# Reading an Antibody Interface on a VOC Family Protein

The target is a VOC family protein from Actinomycetes, and the sequence used here may be one domain of it. The VOC (vicinal oxygen chelate) superfamily includes many metal-dependent enzymes.

Target sequence: MIPFDTPDPRRLARWWADRLGAEVVLDADGFFCILAVPGWSTNLGFQLVESPTAGKNRVHLDLGWDEGQEREQGVAAWVDAGAEHLGQRGEADFHWDTFADPDGNQFCISSAH

The binder is an antibody Fv, a paired VH and VL. Residues are numbered sequentially along each chain.

Starting design: VH: EVQLQQSGAELVKAGASVKLSCPASGLTITNFEMHWVKQRPEQGLEWIGRIVALLGRTKFDPKFQGKATITADTSSNTAYLQLSSLTSEDTAVYYCARLYLDYFDYWGQGTTLTVSS VL: DIQMTQSSSSFSVSLGDRVTITCKATEDIEYLSAWYQQKPGSAPRLLISGTSSLKTGVPSRFSGSGSGKDYTLSITSLQTEDVATYYCQQFHKSSVTFGGGTKLEIK

The predicted pose of the binder on its target:
Amino acid sequence: MIPFDTPDPRRLARWWADRLGAEVVLDADGFFCILAVPGWSTNLGFQLVESPTAGKNRVHLDLGWDEGQEREQGVAAWVDAGAEHLGQRGEADFHWDTFADPDGNQFCISSAH
Amino acid sequence: EVQLQQSGAELVKAGASVKLSCPASGLTITNFEMHWVKQRPEQGLEWIGRIVALLGRTKFDPKFQGKATITADTSSNTAYLQLSSLTSEDTAVYYCARLYLDYFDYWGQGTTLTVSS
Amino acid sequence: DIQMTQSSSSFSVSLGDRVTITCKATEDIEYLSAWYQQKPGSAPRLLISGTSSLKTGVPSRFSGSGSGKDYTLSITSLQTEDVATYYCQQFHKSSVTFGGGTKLEIK
């Protein structure tokens, strides 16, 4: 399981559940939530920490665009849902987009192109 | 399929106590909060309280403090509501419900309690 | 705690009407936790969560909106099966509050 430190486990778990098409499978009084993502072999966790460590996260998720998702529509959908788009990055043959979730955790989305 | 199969109707004398049950199937009650809701005839929904069975924690609306006790039995996957010192004001339908994040997505069918004098 | 008020306890309605049911919080809230429909003899049914998220199997004529203290449930083109009592619900600090309910009655 990959836990996130967050001041609001229910809110962050809800956001990631919506984005990943996943379900909360455990909620311990909002102190800790577990999210099961379809097709993943590990779960996401969200644990209550009132003051998470500031700064860029040292580990981040590296996700893929949904099959058939047009990149610019996908970027718009994540921004509309509350992600911050930090930019497209990479080389001519390999690109990804970097985002921040509502808590400022950075993550990337790339295509298998 | 998730089901909250509440116990059947109860007729109980004033001054007595009653224990209502909410056995669950298709969900594990230690993974979520189980809540209890009261509805008097022709009246609205009143939140009673809830249990976090995993942590052994309860919380009640102040109106039900001292009136209601909420417990869970993890081996039978069942939540319970006990009401003490029954009066005619306790005549109502009682629902159990599963909290998903901040809303109730599954409800039991309700148990009708009638308190006779 | 945050209290939820539904100012109308009932509405007289006709089939095909657009109906708007309101729910007011005593303090600004980030969003409304849920709307429920209840028919006599049945448990409440979840319609909407998070102010506006329509649940699977709920007809698209239902919608939710609002911000701050003021939240609404709208029904376009009222059907006979929509004649029921509607409750809003808020969750705050592990406590739950319901609005008083709004009953739709046929004229």

Everything said here about structure and binding is computed, not measured, and whether any of these designs really binds is unknown.

In the starting model, the antibody covers two neighbouring surfaces of the target. One is a helix carrying three arginines, Arg10, Arg11 and Arg14. The other is a strand running from Glu23 to Ala28, followed by Asp29 and Phe31.

VH does most of the work. In CDR-H1, Asn31 and Phe32 lie along the strand, while Glu33 pairs with target Arg10 but sits near the acidic Asp27 and Asp29. In CDR-H2, Arg50 and Arg57 form salt bridges with target Asp29, and Leu54 and Leu55 cover Leu26, Ala28 and Phe31. In CDR-H3, Tyr100 and Leu101 meet Val24, and Asp102 pairs with target Arg14. VL adds Glu30 against Arg11, with Tyr31, Phe91 and Ser94 close by.

Edits are tried one after another, each on the best design so far, and an edit is kept only if its mutant ranks higher.

## CDR-H2 and the acidic Asp29

What does a small polar residue do at VH position 52? The edit is V52S. Val52 sits in CDR-H2, with its greasy side chain against target Ala28 and Asp29.

Prediction: the mutant ranks higher, and V52S is carried forward. Ser52 keeps its contact with Asp29 but gives up Ala28. Nearby, VH Glu33 now touches Asp29, while VL Ser94 loses its hydrogen bond there. A likely reason is that a small polar side chain suits a charged neighbour better than valine does.

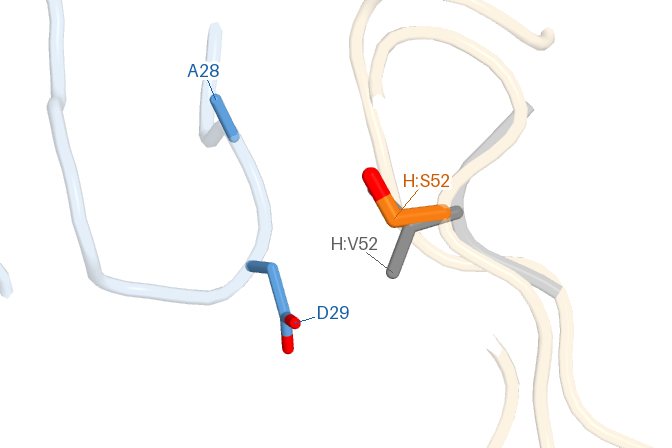
VH V52S beside target Ala28 and Asp29, with the old side chain in gray, the new one in orange and the target's residues in blue. Here and below, any dashes link polar atoms that lie close in one sampled model; only those that persist from model to model count as bonds in the text.

Does VH position 57 need a full arginine? The edit is R57H. Arg57, also in CDR-H2, forms a salt bridge with target Asp29 and lies against Phe31.

Prediction: the mutant ranks about level with the best design so far, so Arg57 stays. His57 makes a hydrogen bond to Asp29 but no longer covers Phe31. Since histidine can still offer a polar contact to the aspartate, that may offset what is lost.

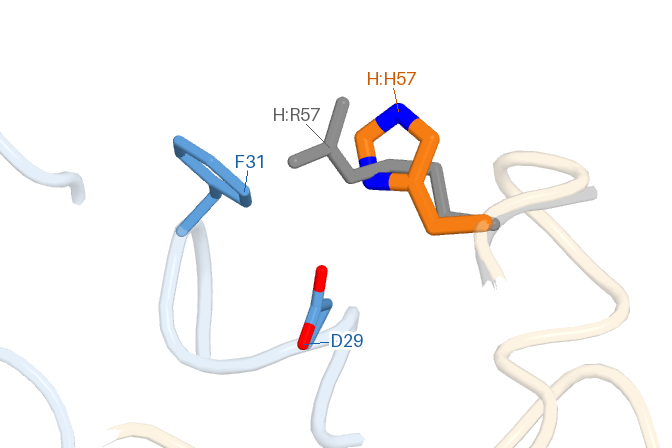
VH R57H, shown with target Asp29 and Phe31.

## CDR-H3 against the strand and helix

Can a larger aromatic ring replace the tyrosine at VH position 100? The edit is Y100W. The Tyr100 side chain hydrogen-bonds to the backbone of target Val24 and rests against Val24 and Glu23.

Prediction: the edit is expected to hurt badly, and Tyr100 stays. Trp100 still meets Val24 and reaches Ala17, but the hydrogen bond is gone. Neighbours rearrange too: VH Leu101 picks up Ala13 and Cys33, and VH Leu55 touches Asp29. The added contacts don't make up the difference, perhaps because tryptophan is bulkier and loses tyrosine's hydrogen bond.

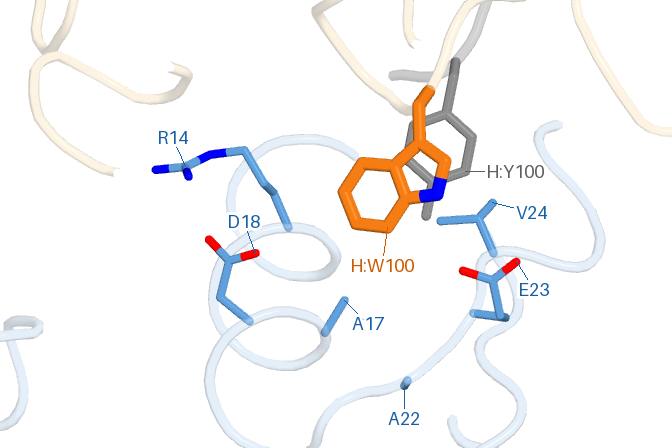
VH Y100W, shown with target Arg14, Ala17, Asp18, Ala22, Glu23 and Val24.

What happens next door, at VH position 99? The edit is L99F. Leu99 is at the margin of the interface, only just reaching target Arg10.

Prediction: the mutant ranks higher, and L99F is carried forward. Phe99 has the same marginal contact with Arg10, so its own contacts don't explain the gain. The changes are elsewhere: VH Leu101 now also meets Asp27, VH Asn31 no longer rests against Leu26, and VH Glu33 is no longer listed close to Asp27.

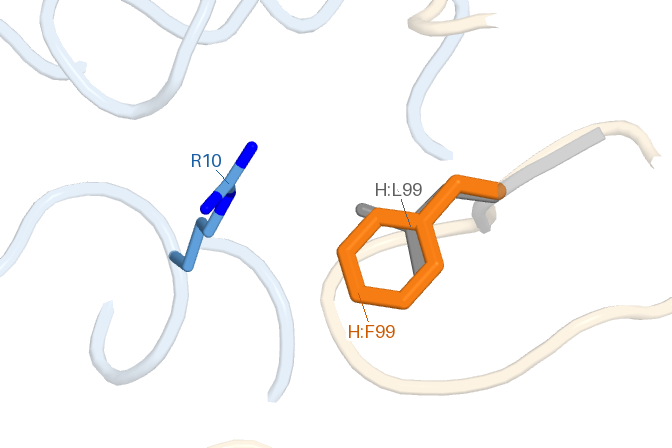
VH L99F, shown with target Arg10.

## The VL edge and the centre of CDR-H1

Does an extra methyl group matter at VL position 95? The edit is S95T, in CDR-L3. Ser95 has no lasting contact with the target.

Prediction: no real change in rank, so Ser95 stays. Thr95 doesn't settle against the target either, which fits the flat result.

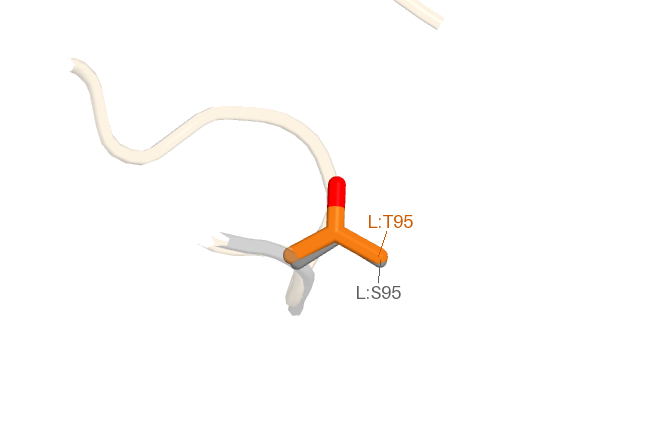
VL S95T, with no target residue close enough to be drawn.

What if the charge at VH position 33 is removed but a polar amide is kept? The edit is E33N. Glu33 in CDR-H1 is pulled two ways: it forms a salt bridge with target Arg10, yet it touches Asp29, which carries the same negative charge.

Prediction: the mutant ranks far lower, and Glu33 stays for now. The model gives no reliable placement for this mutant, so its contacts can't be read. Losing the salt bridge is one possible cause, but the evidence here is thin.

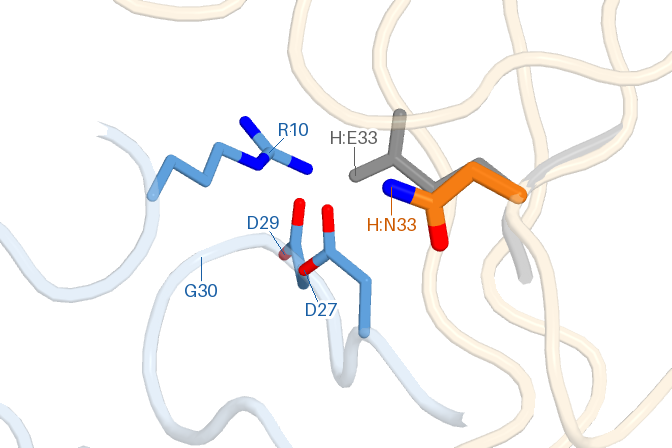
VH E33N, laid onto the earlier design's pose, with target Arg10, Asp27, Asp29 and Gly30.

And how does serine fare at the same place? The edit is E33S, which again gives up the salt bridge with Arg10 and the crowding against Asp29.

Prediction: predicted affinity rises, and E33S is carried forward. Ser33 makes only slight contact with target Asp27. Asparagine is uncharged too, so relief from like charges can't be the whole story. Serine's smaller size may be what sets it apart.

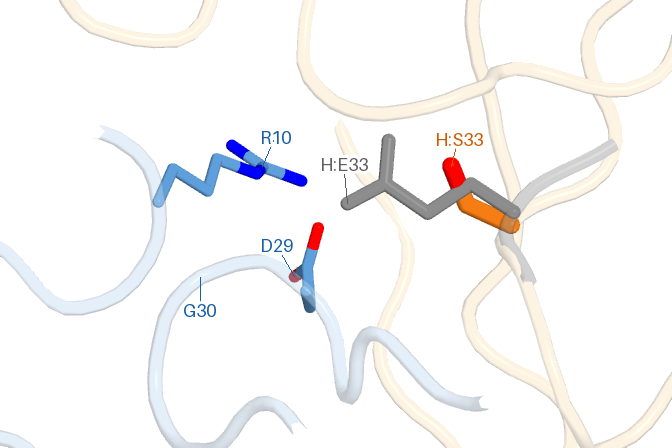
VH E33S, shown with target Arg10, Asp29 and Gly30.

Over on the light chain, how does a shorter acid do at VL position 30? The edit is E30D. Glu30 in CDR-L1 forms a salt bridge with target Arg11.

Prediction: the mutant and the best design so far rank about the same, so Glu30 stays. Asp30 comes only marginally close to Arg11, and the salt bridge is no longer seen. Keeping a negative charge near the arginine may be enough to hold the rank.

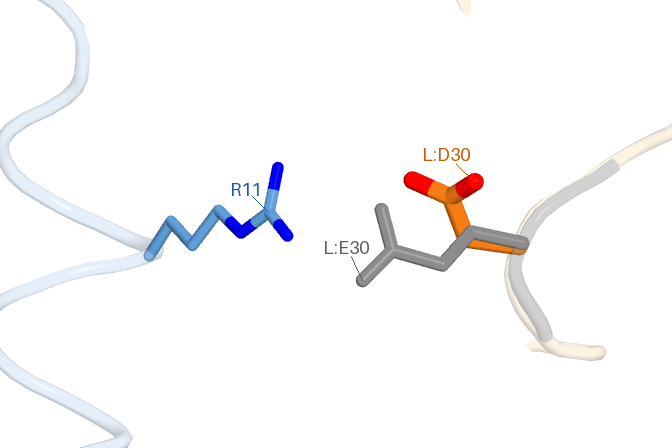
VL E30D, shown with target Arg11.

## Between the arginine helix and the strand

Will VH position 101 accept a polar side chain? The edit is L101Q. Leu101 in CDR-H3 sits between the two surfaces, touching target Arg10, Arg14, Val24 and Asp27, while its backbone hydrogen-bonds to Arg10.

Prediction: the edit is expected to hurt badly, so Leu101 stays. No trustworthy placement comes out of the model, and no new contacts can be described. Glutamine is polar where leucine is greasy, which may cost the hydrophobic contact at this spot.

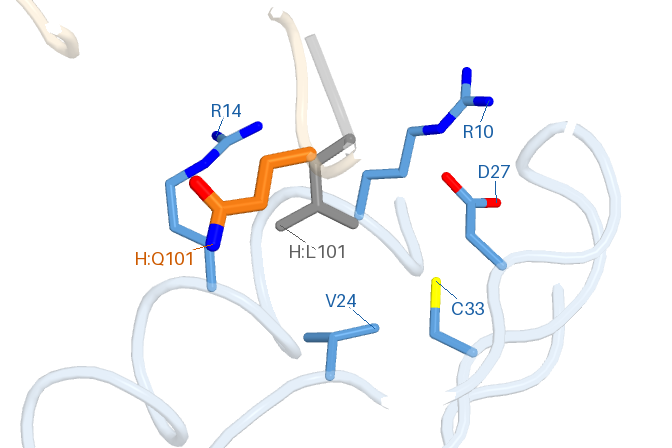
VH L101Q, laid onto the earlier design's pose, with target Arg10, Arg14, Val24, Asp27 and Cys33.

With Ser33 in place, how does VH position 99 respond to the reverse edit? That edit is F99L, which restores the original leucine. Phe99 only grazes target Arg10.

Prediction: the rank hardly moves, and Phe99 stays. Leu99 grazes Arg10 in the same way. The earlier advantage of phenylalanine therefore seems to depend on the rest of the design, and the contacts don't say how.

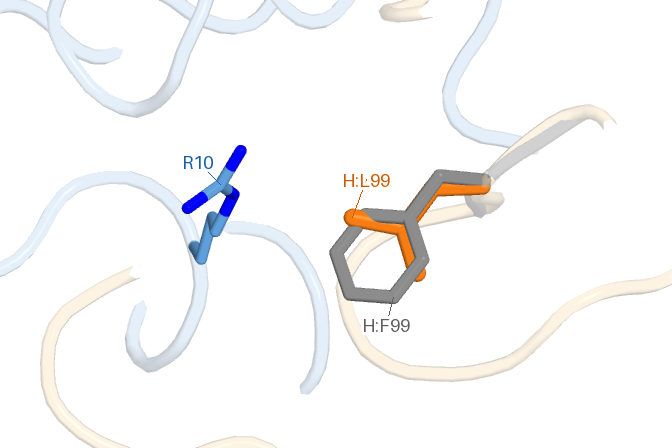
VH F99L, shown with target Arg10.

Is the charge at VH position 102 needed? The edit is D102L. Asp102, in CDR-H3, forms a salt bridge with target Arg14.

Prediction: the mutant ranks far lower, and Asp102 stays. Leu102 still touches Arg14, but the salt bridge is lost, the antibody shifts on the target, and VH Leu101 loses its backbone hydrogen bond to Arg10. Leucine can't offer the arginine an opposite charge, which probably accounts for much of the loss.

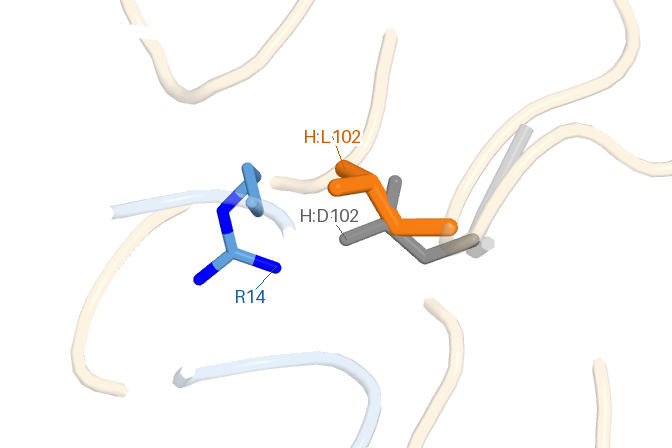
VH D102L, shown with target Arg14.

Does a larger greasy residue find anything to hold at VL position 33? The edit is S33L, in CDR-L1. Ser33 makes no lasting contact with the target.

Prediction: the mutant ranks about equal, so Ser33 stays. Leu33 finds no steady partner on the target, in keeping with a position outside the contact area.

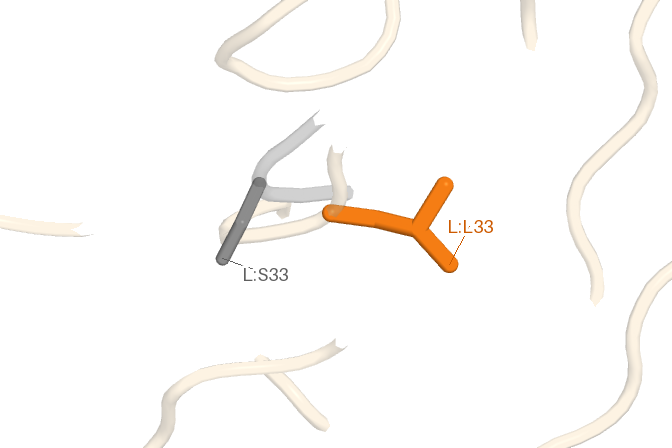
VL S33L, with no target residue close enough to be drawn.

What if VL position 30 loses its charge altogether? The edit is E30L, which replaces the Glu30 that pairs with target Arg11.

Prediction: predicted affinity falls sharply, and Glu30 stays. Leu30 has no steady contact with the target, and the whole pose shifts. Aspartate held its rank here and leucine does not, which suggests that a negative charge matters more than the exact length of the side chain.

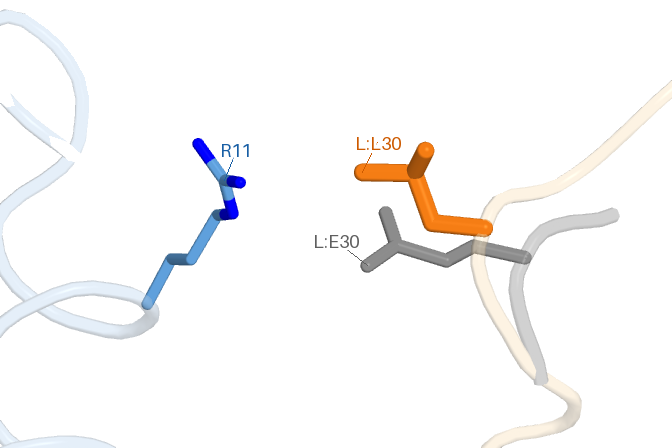
VL E30L, shown with target Arg11.

## The hydrophobic core and its charged rim

If VH position 101 should be greasy, does an aromatic ring serve? The edit is L101F. Leu101 touches target Arg10, Arg14, Val24 and Asp27, with its backbone hydrogen bond to Arg10.

Prediction: the mutant ranks far lower, and Leu101 stays. Phe101 shows the same contacts, backbone hydrogen bond included, so they don't explain the drop. Phenylalanine is larger than leucine, and the site may have little room to spare.

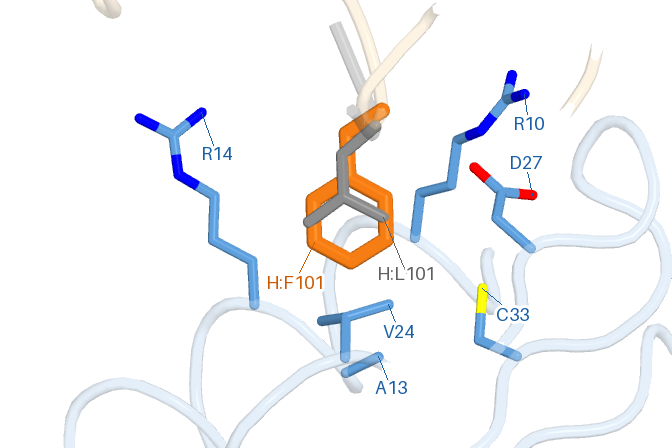
VH L101F, shown with target Arg10, Ala13, Arg14, Val24, Asp27 and Cys33.

Can a flexible greasy chain stand in for the ring at VH position 32? The edit is F32M. Phe32 in CDR-H1 lies along the target strand, against Val24, Val25, Leu26 and Asp27.

Prediction: this one is expected to hurt badly, so Phe32 stays. Met32 touches the same four residues, and VL Tyr31 even gains contact with Arg14. The listed contacts give no reason for the loss. Methionine is hydrophobic but not aromatic, so the ring itself may matter.

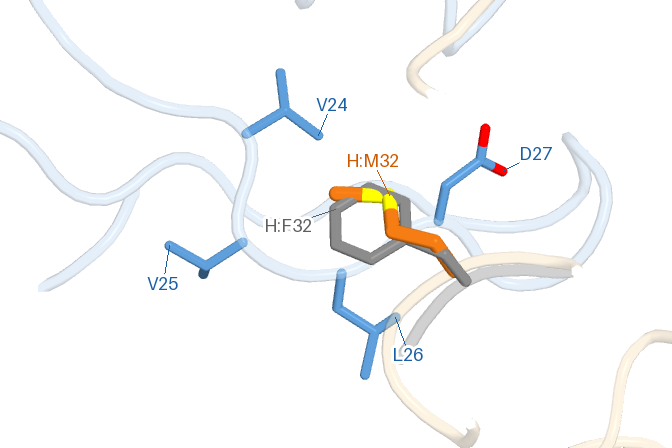
VH F32M, shown with target Val24, Val25, Leu26 and Asp27.

Does VH position 50 need its positive charge? The edit is R50Y. Arg50 in CDR-H2 forms a salt bridge with target Asp29.

Prediction: the mutant ranks about the same, and Arg50 stays. Tyr50 swaps the salt bridge for a hydrogen bond to Asp29 and also rests against it. That polar contact may make up for the missing charge.

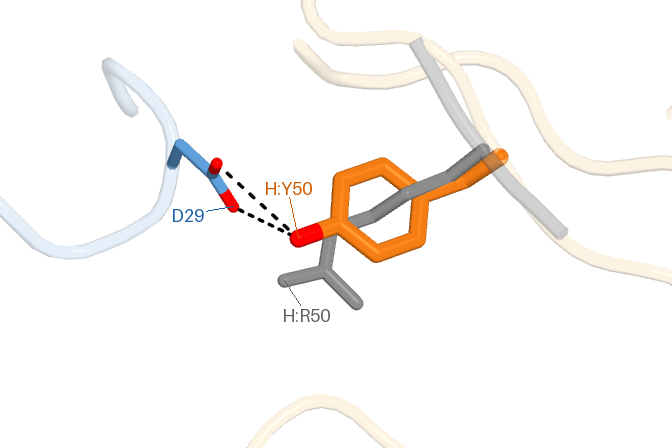
VH R50Y, shown with target Asp29.

This was the last mutant. The best design overall carries V52S, L99F and E33S, all in VH, and is predicted to rank far above the starting design.

Final design: VH: EVQLQQSGAELVKAGASVKLSCPASGLTITNFSMHWVKQRPEQGLEWIGRISALLGRTKFDPKFQGKATITADTSSNTAYLQLSSLTSEDTAVYYCARFYLDYFDYWGQGTTLTVSS VL: DIQMTQSSSSFSVSLGDRVTITCKATEDIEYLSAWYQQKPGSAPRLLISGTSSLKTGVPSRFSGSGSGKDYTLSITSLQTEDVATYYCQQFHKSSVTFGGGTKLEIK

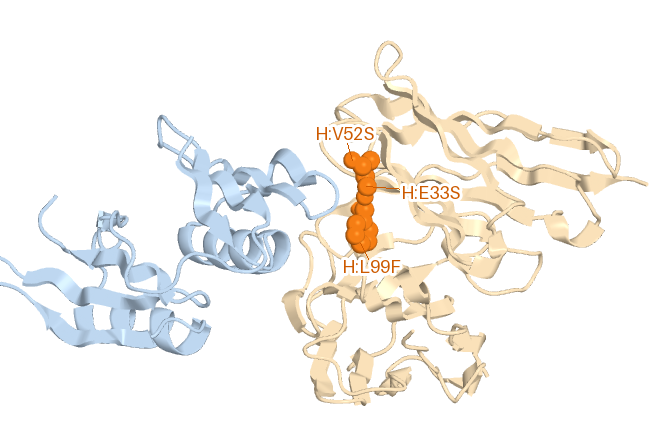
The whole final complex, with the target in pale blue, the binder in pale orange, and the side chains that differ from the start as orange spheres.

## What this target wants from a binder

The predictions favor a firm greasy centre in VH. Position 101 does best as leucine: polar glutamine and larger phenylalanine both rank far lower. Position 32 favors phenylalanine over methionine, and position 100 favors tyrosine, which hydrogen-bonds to the backbone of target Val24, over tryptophan.

Around that centre, the target's helix arginines call for acids. VH Asp102 faces Arg14, and VL position 30 does equally well as glutamate or aspartate near Arg11. Leucine at either place is predicted to be costly.

Target Asp29 is more forgiving. Arginine or tyrosine at VH position 50, and arginine or histidine at position 57, rank about alike, so a polar partner seems to be enough. Each was changed alone, so replacing both arginines at once is untested.

Near the target's acidic residues, small serines are favored at VH positions 33 and 52. Position 33 is particular, since asparagine there ranks far lower. Phenylalanine at VH position 99 helped when it was introduced but made little difference once Ser33 was present, so it is a weak preference. VL positions 33 and 95 tolerated the single edits tried and offer little to gain.

Above all, the predictions advise against swapping an acid that faces an arginine for a greasy residue, and against assuming that a larger side chain, or an unchanged set of contacts, means better binding.